User: The target is bacterial type-4 uracil-DNA glycosylase.

Target sequence: MRKPSRPQRLEPLPDIADDSLERIATEISQCQKCDLHKTRNQTVPGAGPHSVKLVFIGEAPGADEDASGIPFVGRAGQHLDKILAAAGFKREELFICNILKCRPPENRDPTLSEMFCCTPYLQRQLRLLKPSLIACLGNIAVKFVIGPDTPGITKIHGEWFNSIFGIQTIALYHPSFLLRSATREKGSPNWQMWQDIQTLKKRYDSL

Starting binder: MTEEEVLDEILDEWAEEYKDPWAFVYFAQRIIEEIKESFEKNGLPFDKDKNLEYVHRYNFEYVKKIQ

The predicted pose of the binder on its target:
Amino acid sequence: MRKPSRPQRLEPLPDIADDSLERIATEISQCQKCDLHKTRNQTVPGAGPHSVKLVFIGEAPGADEDASGIPFVGRAGQHLDKILAAAGFKREELFICNILKCRPPENRDPTLSEMFCCTPYLQRQLRLLKPSLIACLGNIAVKFVIGPDTPGITKIHGEWFNSIFGIQTIALYHPSFLLRSATREKGSPNWQMWQDIQTLKKRYDSL
Amino acid sequence: MTEEEVLDEILDEWAEEYKDPWAFVYFAQRIIEEIKESFEKNGLPFDKDKNLEYVHRYNFEYVKKIQ
Repeated sequence: MRKPSRPQRLEPLPDIADDSLERIATEISQCQKCDLHKTRNQTVPGAGPHSVKLVFIGEAPGADEDASGIPFVGRAGQHLDKILAAAGFKREELFICNILKCRPPENRDPTLSEMFCCTPYLQRQLRLLKPSLIACLGNIAVKFVIGPDTPGITKIHGEWFNSIFGIQTIALYHPSFLLRSATREKGSPNWQMWQDIQTLKKRYDSL
Repeated sequence: MTEEEVLDEILDEWAEEYKDPWAFVYFAQRIIEEIKESFEKNGLPFDKDKNLEYVHRYNFEYVKKIQ
């Protein structure tokens, strides 16, 4: 006899016809599934139009995001916006979010437990958004979405992978890492990010 | 049984039942509770973070196989 705690075979995610980004954001705002609800100011579900070709996925909200409820509004997010605009992206055509919807205290790195607990919201968002491409920002997002044995971001930035979501995914530096670099000289992180973003733009335009 | 043998037995059963890598992400908390119960029954030291890393790596290898 099977244990009563194991769910039924092929238990589905919520029916896509009954789901919405608004419903998901409401559920996120009330979520207490992990301990981060005890220290967050508010949740950060993600932002963007309901139909997009490309979704950006970072690791977690920072202090400015926690305060505002809007993803990537701090200095790192503003730096990313400048790079994307320089490459010809229109911010209003993009969806941007994180694996975690709640800020870890003191901006510590997310734990795997927190990411597994929170990722079902991301799965539901991706099923609705149906992007052709994902861009992972930083080593933590890359190792979670693409795989734990993936080489470090300095070796694989700009490369494409098939993620655990079954969507083509590019690995990119996190913009907070780019803020720590003062130079854009050839070979620097900012120079490398610029090359990678242009590669992403070419693929995005071909969709 | 060793830690790895217990883990593989549980995860192989989950993989066979659902045949879908999304199940490992969606049911991760239930899977880790099943692992905890089995480790306790086998006298093995349970470490949630270590065991979740194993589950994540298992799922990644499963995704590679079905590509």

All structures and changes in binding here are computed, not measured.

My claim is that mutating binder histidine 56 to methionine improves on the starting design, our baseline. Agree or disagree?

Model: Disagree; predicted binding is about equal. His56 lies against the target's Phe116, Phe144 and Pro148 and hydrogen-bonds to the Phe144 backbone. Methionine gives up that bond but keeps the packing and adds target Leu112, which may make for an even trade. His56 stays.

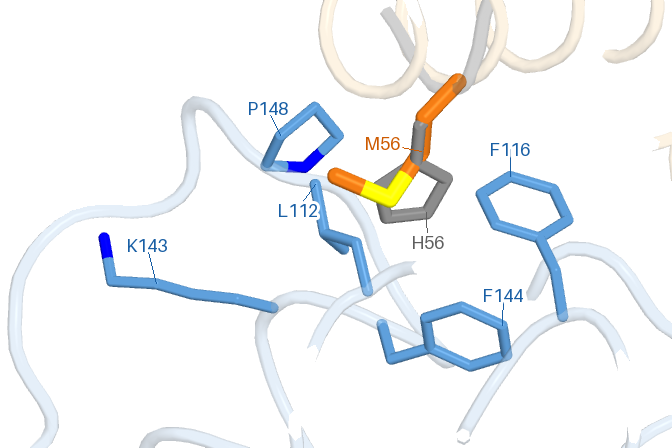
Histidine 56 (gray) to methionine (orange), with target Leu112, Phe116, Phe144 and Pro148 in blue. Throughout, dashed lines are the polar contacts of just the one model drawn; a bond that most other predictions lack is treated as absent in the text.

User: Tell me whether tyrosine 18 to leucine affects how the binder binds.

Model: It seems to: predicted binding weakens. Tyr18 rests against target Pro7, Arg9 and Leu10 and hydrogen-bonds to the Pro7 backbone. The leucine design cannot be placed reliably on the target, so its contacts are unknown, though losing the ring's broad surface is a plausible cost. Tyr18 stays.

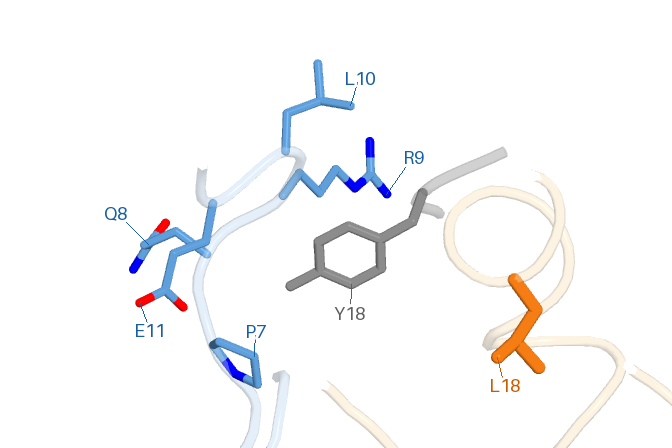
Tyrosine 18 to leucine, overlaid on the baseline's pose, with target Pro7, Arg9 and Leu10.

User: Is the design with glutamate 37 to asparagine predicted to be the better binder?

Model: No, it is predicted to be comparable. Glu37 forms a salt bridge with target Lys3, while neutral asparagine finds no lasting partner. Binder Glu13 pairs with Lys3 instead, perhaps compensating. The baseline is unchanged.

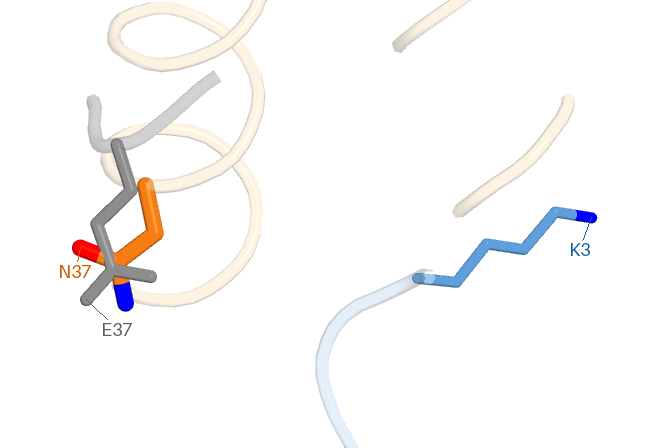
Glutamate 37 to asparagine, with target Lys3.

User: I say valine 25 to tyrosine makes a better binder than the baseline. Do you agree?

Model: Agreed, it is predicted to bind better. Val25 reaches only Thr119 on the target, whereas tyrosine also meets Phe116, Pro120, Phe144 and Ile164. The larger side chain probably covers a hydrophobic patch that valine is too short to fill. This design becomes the baseline.

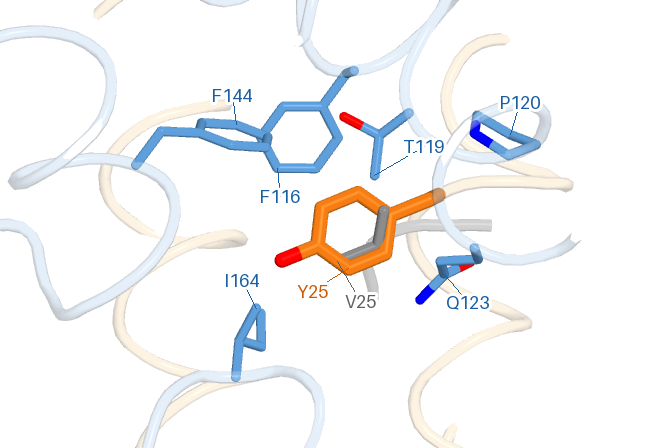
Valine 25 to tyrosine, with target Phe116, Thr119, Pro120, Phe144 and Ile164.

User: Does mutating the binder's glutamate 9 to leucine affect binding?

Model: It doesn't appear to in the prediction. Glu9 lies alongside target Arg2 in a salt bridge, and leucine makes no consistent contact. That charge pair seems to add little, as is common where water competes for both partners. The mutation is not kept.

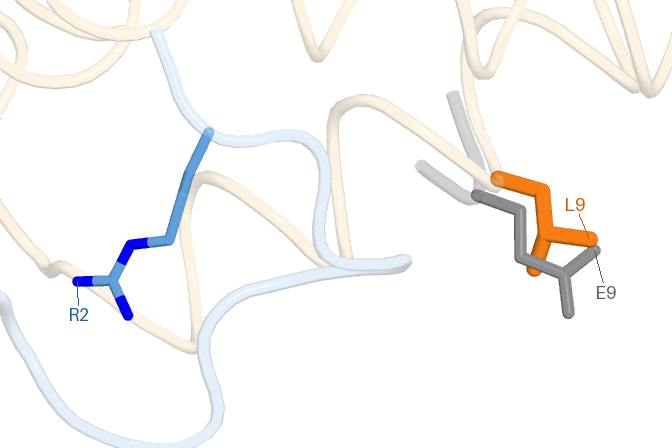
Glutamate 9 to leucine, with target Arg2.

User: Is glutamate 34 to asparagine expected to give a better binder?

Model: No, the expectation is similar binding. In this baseline Glu34 only grazes target Ser5 and Arg6. Asparagine settles against Ser5, and binder Glu17 picks up target Pro7, but these additions apparently count for little. Glu34 stays.

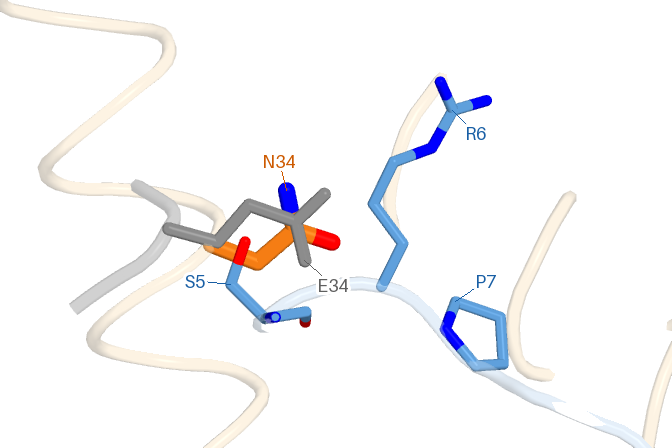
Glutamate 34 to asparagine, with target Ser5, Arg6 and Pro7.

User: Claim: the binder with valine 55 to asparagine beats the baseline. Agree or disagree?

Model: Disagree; it is predicted to bind far worse. Val55, in the third helix, sits against target Phe116, and the asparagine design has no dependable bound arrangement. A polar amide may be ill suited to this hydrophobic spot, or it may unsettle the binder's own fold. Val55 is retained.

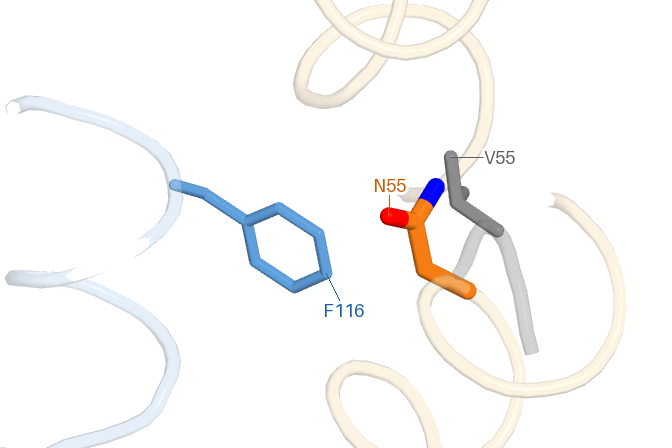
Valine 55 to asparagine, with target Phe116.

User: Tell me whether glutamate 17 to tyrosine in the binder changes binding.

Model: The prediction suggests it doesn't. Glu17, in the first helix, skims target Arg6 and Gln8, and tyrosine likewise only brushes Pro7 and Arg9. The ring seems to find nowhere to bury itself, and the baseline stands.

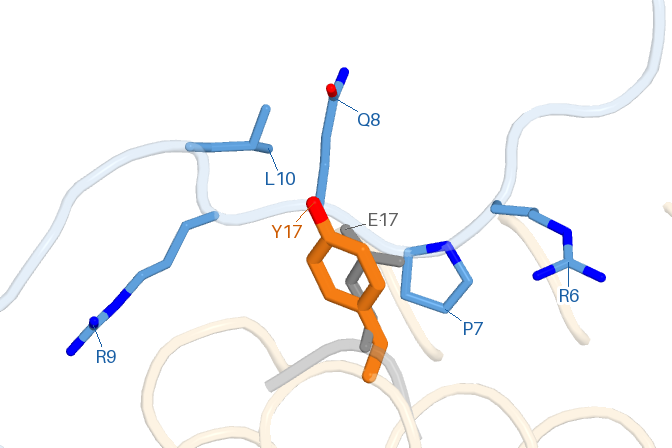
Glutamate 17 to tyrosine, with target Arg6, Pro7, Gln8 and Arg9.

User: Is a better binder predicted with glutamate 17 to isoleucine?

Model: No, a comparable one is predicted. The faint contacts with target Arg6 and Gln8 give way to nothing persistent, and binder Phe60 loses target Pro148. With acidic, aromatic and branched side chains faring alike, position 17 looks tolerant. Glu17 stays.

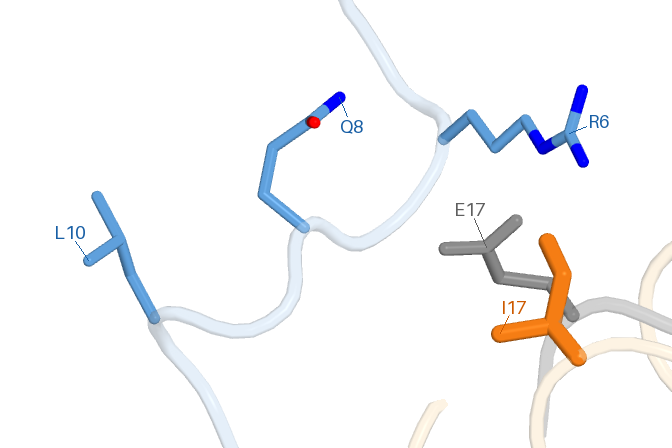
Glutamate 17 to isoleucine, with target Arg6, Gln8 and Leu10.

User: Suppose I claim that tyrosine 25 to leucine improves the binder. Do you agree?

Model: I agree, modelled binding is better. Leucine keeps target Phe116, Thr119 and Ile164, exchanging Pro120 and Phe144 for Gln123 and Phe165. Nearby, binder Trp22 and Tyr26 gain backbone hydrogen bonds to target Gln123.

Leucine may offer more reach than valine while letting the second helix seat more closely than tyrosine does. The baseline now carries Leu25.

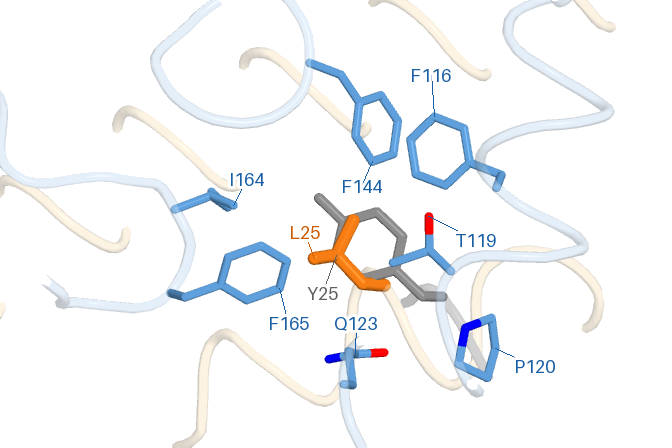
Tyrosine 25 to leucine, with target Phe116, Thr119, Gln123, Ile164 and Phe165.

User: Does aspartate 49 to leucine affect how the binder holds the target?

Model: It seems to: computed binding weakens sharply. Asp49 has only glancing contact with target Leu112 and Ser113, and leucine just grazes Leu112. Elsewhere there are both gains and losses, so the contacts don't explain so large a drop. Aspartate near the start of a helix often stabilizes it, which may be its role in the third helix. Asp49 stays.

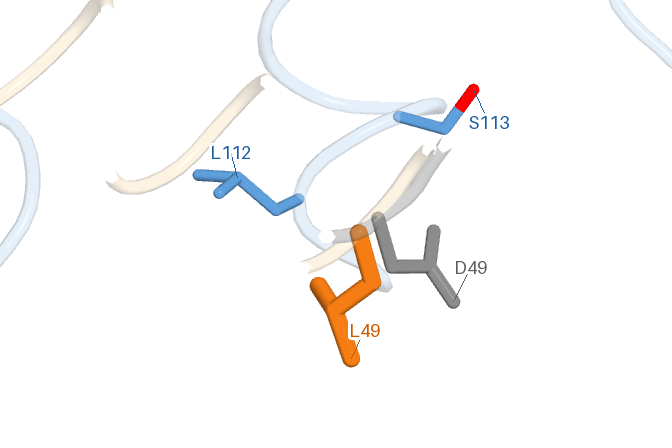
Aspartate 49 to leucine, with target Leu112 and Ser113.

User: Is the design with phenylalanine 27 to tryptophan predicted to be the better binder?

Model: No, it is predicted to be worse. Phe27 fits against target Glu11 and Leu13, whereas tryptophan hardly reaches Arg9 and Glu11. Binder Asp20 also loses target Leu13, and binder Arg30 loses its salt bridge to Glu11. The bulkier ring may not fit beside this target loop. Phe27 remains.

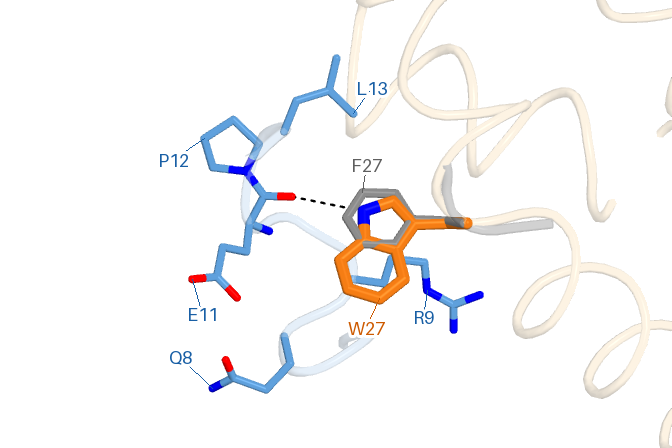
Phenylalanine 27 to tryptophan, with target Arg9, Glu11 and Leu13.

User: Claim: glutamine 29 to methionine gives a better binder than the baseline. Agree or disagree?

Model: Agree, it is expected to bind better. Gln29 merely brushes target Ser113 and Cys117, while methionine nestles against Phe116 and Cys117. A flexible nonpolar chain probably suits this hydrophobic face of the target helix better than an amide of similar length. Met29 joins Leu25 in the baseline.

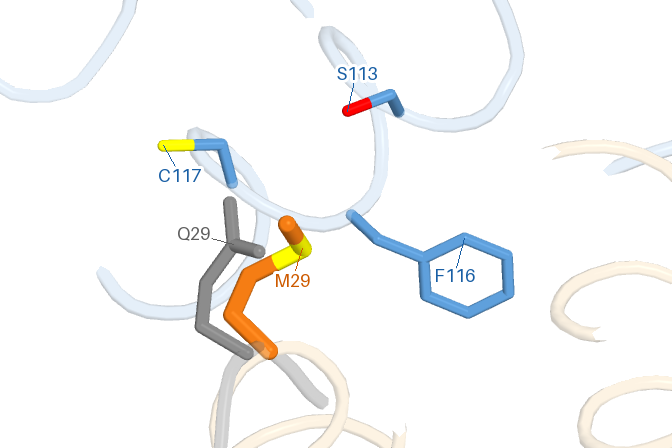
Glutamine 29 to methionine, with target Ser113, Phe116 and Cys117.

User: Tell me whether binder glutamate 34 to aspartate makes a difference.

Model: It doesn't appear to; predicted binding is much the same. Glu34 now forms a salt bridge with target Arg9, and the shorter aspartate pairs with Arg6 while binder Glu17 takes over Arg9. The charges seem simply to swap partners. The baseline holds.

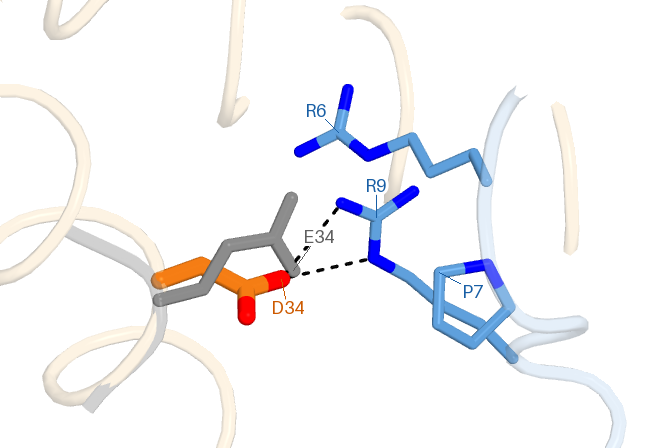
Glutamate 34 to aspartate, with target Arg6, Pro7 and Arg9.

User: Is phenylalanine 60 to valine predicted to make a better binder?

Model: Yes, it is predicted to be better. Phe60 spreads over the target from Val145 to Pro148 and onto Ile164, a surface valine only skims. Binder His56 regains target Pro148 and binder Ala23 gains target Leu13, while binder Asn59 loses Ile164.

Removing bulk might let the helices settle, but the contacts don't clearly explain the gain. Val60 is carried forward in the baseline.

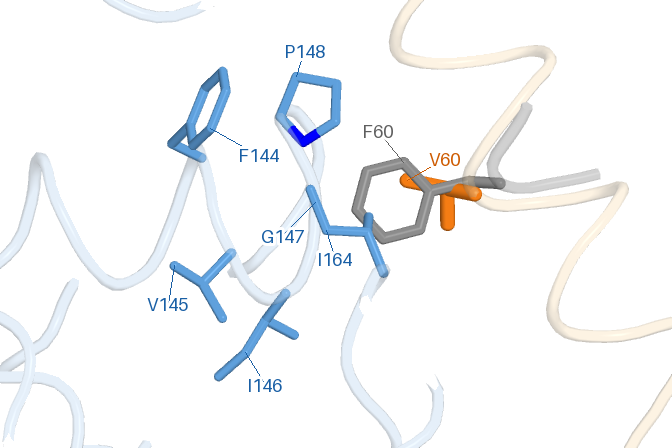
Phenylalanine 60 to valine, with target Val145, Ile146, Gly147, Pro148 and Ile164.

User: On this baseline, I claim glutamate 34 to aspartate improves the binder. Agree or disagree?

Model: Disagree; modelled binding is again about equal. Here Glu34 has no stable target partner, and aspartate only edges up to target Pro7. The salt bridge from binder Arg30 to target Glu11 and the hydrogen bond from binder Gln67 to target Asn162 disappear without evident cost. Glu34 stays.

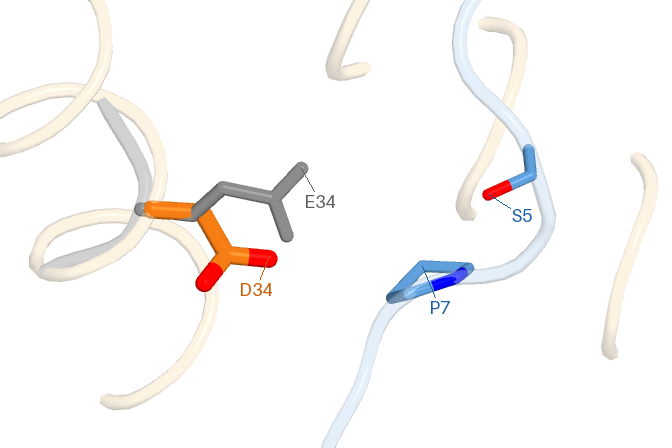
Glutamate 34 to aspartate, with target Ser5 and Pro7.

User: Does mutating the binder's glutamine 67 to leucine affect binding?

Model: It seems to: predicted binding weakens. Gln67, at the binder's C-terminus, rests against target Asn162 and hydrogen-bonds to it. Leucine makes only faint contact with Asn162 and Gly166, and binder Trp22 and Tyr26 lose target Pro14 and Arg124, respectively.

A polar end probably suits this site, though the previous design loses the same hydrogen bond harmlessly, so that bond is unlikely to be the whole reason. Gln67 is retained.

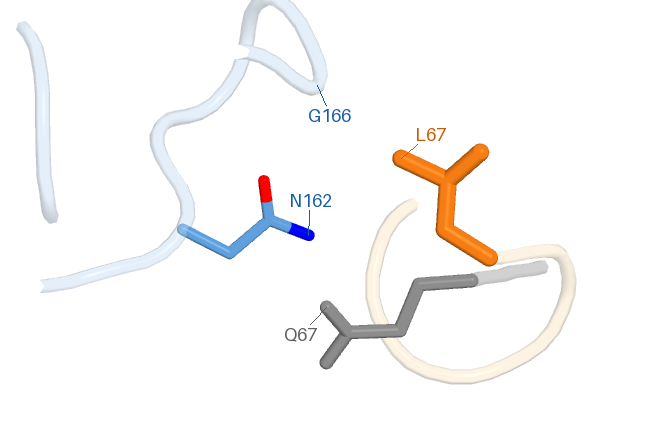
Glutamine 67 to leucine, with target Asn162 and Gly166.

User: Is the binder with phenylalanine 27 to asparagine predicted to be the better one?

Model: No, it is predicted to be comparable. Asparagine gives up the ring's contact with target Leu13 but stays against Glu11 and hydrogen-bonds to its backbone. The new bond may offset the lost packing, which suggests that tryptophan's trouble here is its size. Phe27 stays.

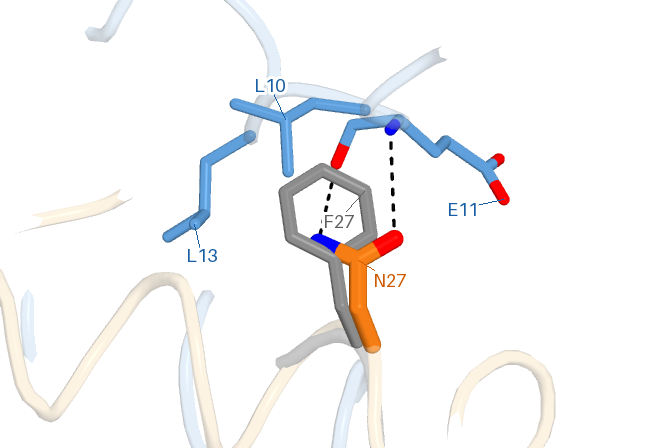
Phenylalanine 27 to asparagine, with target Leu10, Glu11 and Leu13.

User: Which design comes out best overall?

Model: It is the one combining valine 25 to leucine, glutamine 29 to methionine and phenylalanine 60 to valine. It is predicted to bind far better than the start, and its interface is modelled with confidence.

Final binder: MTEEEVLDEILDEWAEEYKDPWAFLYFAMRIIEEIKESFEKNGLPFDKDKNLEYVHRYNVEYVKKIQ

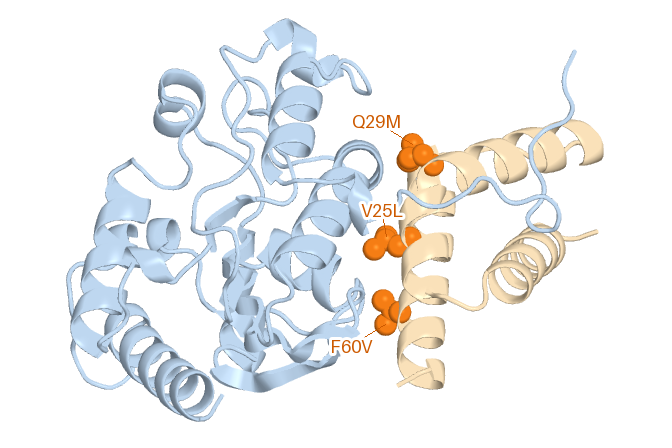
The final complex, with the target in pale blue, the binder in pale orange and the side chains that differ from the start as orange spheres.

User: What does this target want from a binder?

Model: The predictions favor well-fitted hydrophobic side chains against the target helix bearing Phe116. At binder position 25, leucine does better than tyrosine, which does better than valine. At 29, methionine is preferred to glutamine. More contact is not always favored, since valine outdoes phenylalanine at 60.

Around these, binder Trp22 and Tyr26 meet target Pro14 and Gln123, binder Ala28 and Leu52 meet target Phe116, and binder Arg57 pairs with target Asp149, though no mutation tests their importance. Binder position 56 also lies against Phe116 and accepts histidine or methionine, while 27 accepts phenylalanine or asparagine.

The predictions favor keeping the binder's Tyr18, Asp49, Val55 and Gln67. They argue most strongly against leucine at 49 and asparagine at 55, and also against leucine at 18 or 67 and tryptophan at 27. The mutations tried at binder glutamates 9, 17, 34 and 37, near the target's basic N-terminal stretch, make little predicted difference.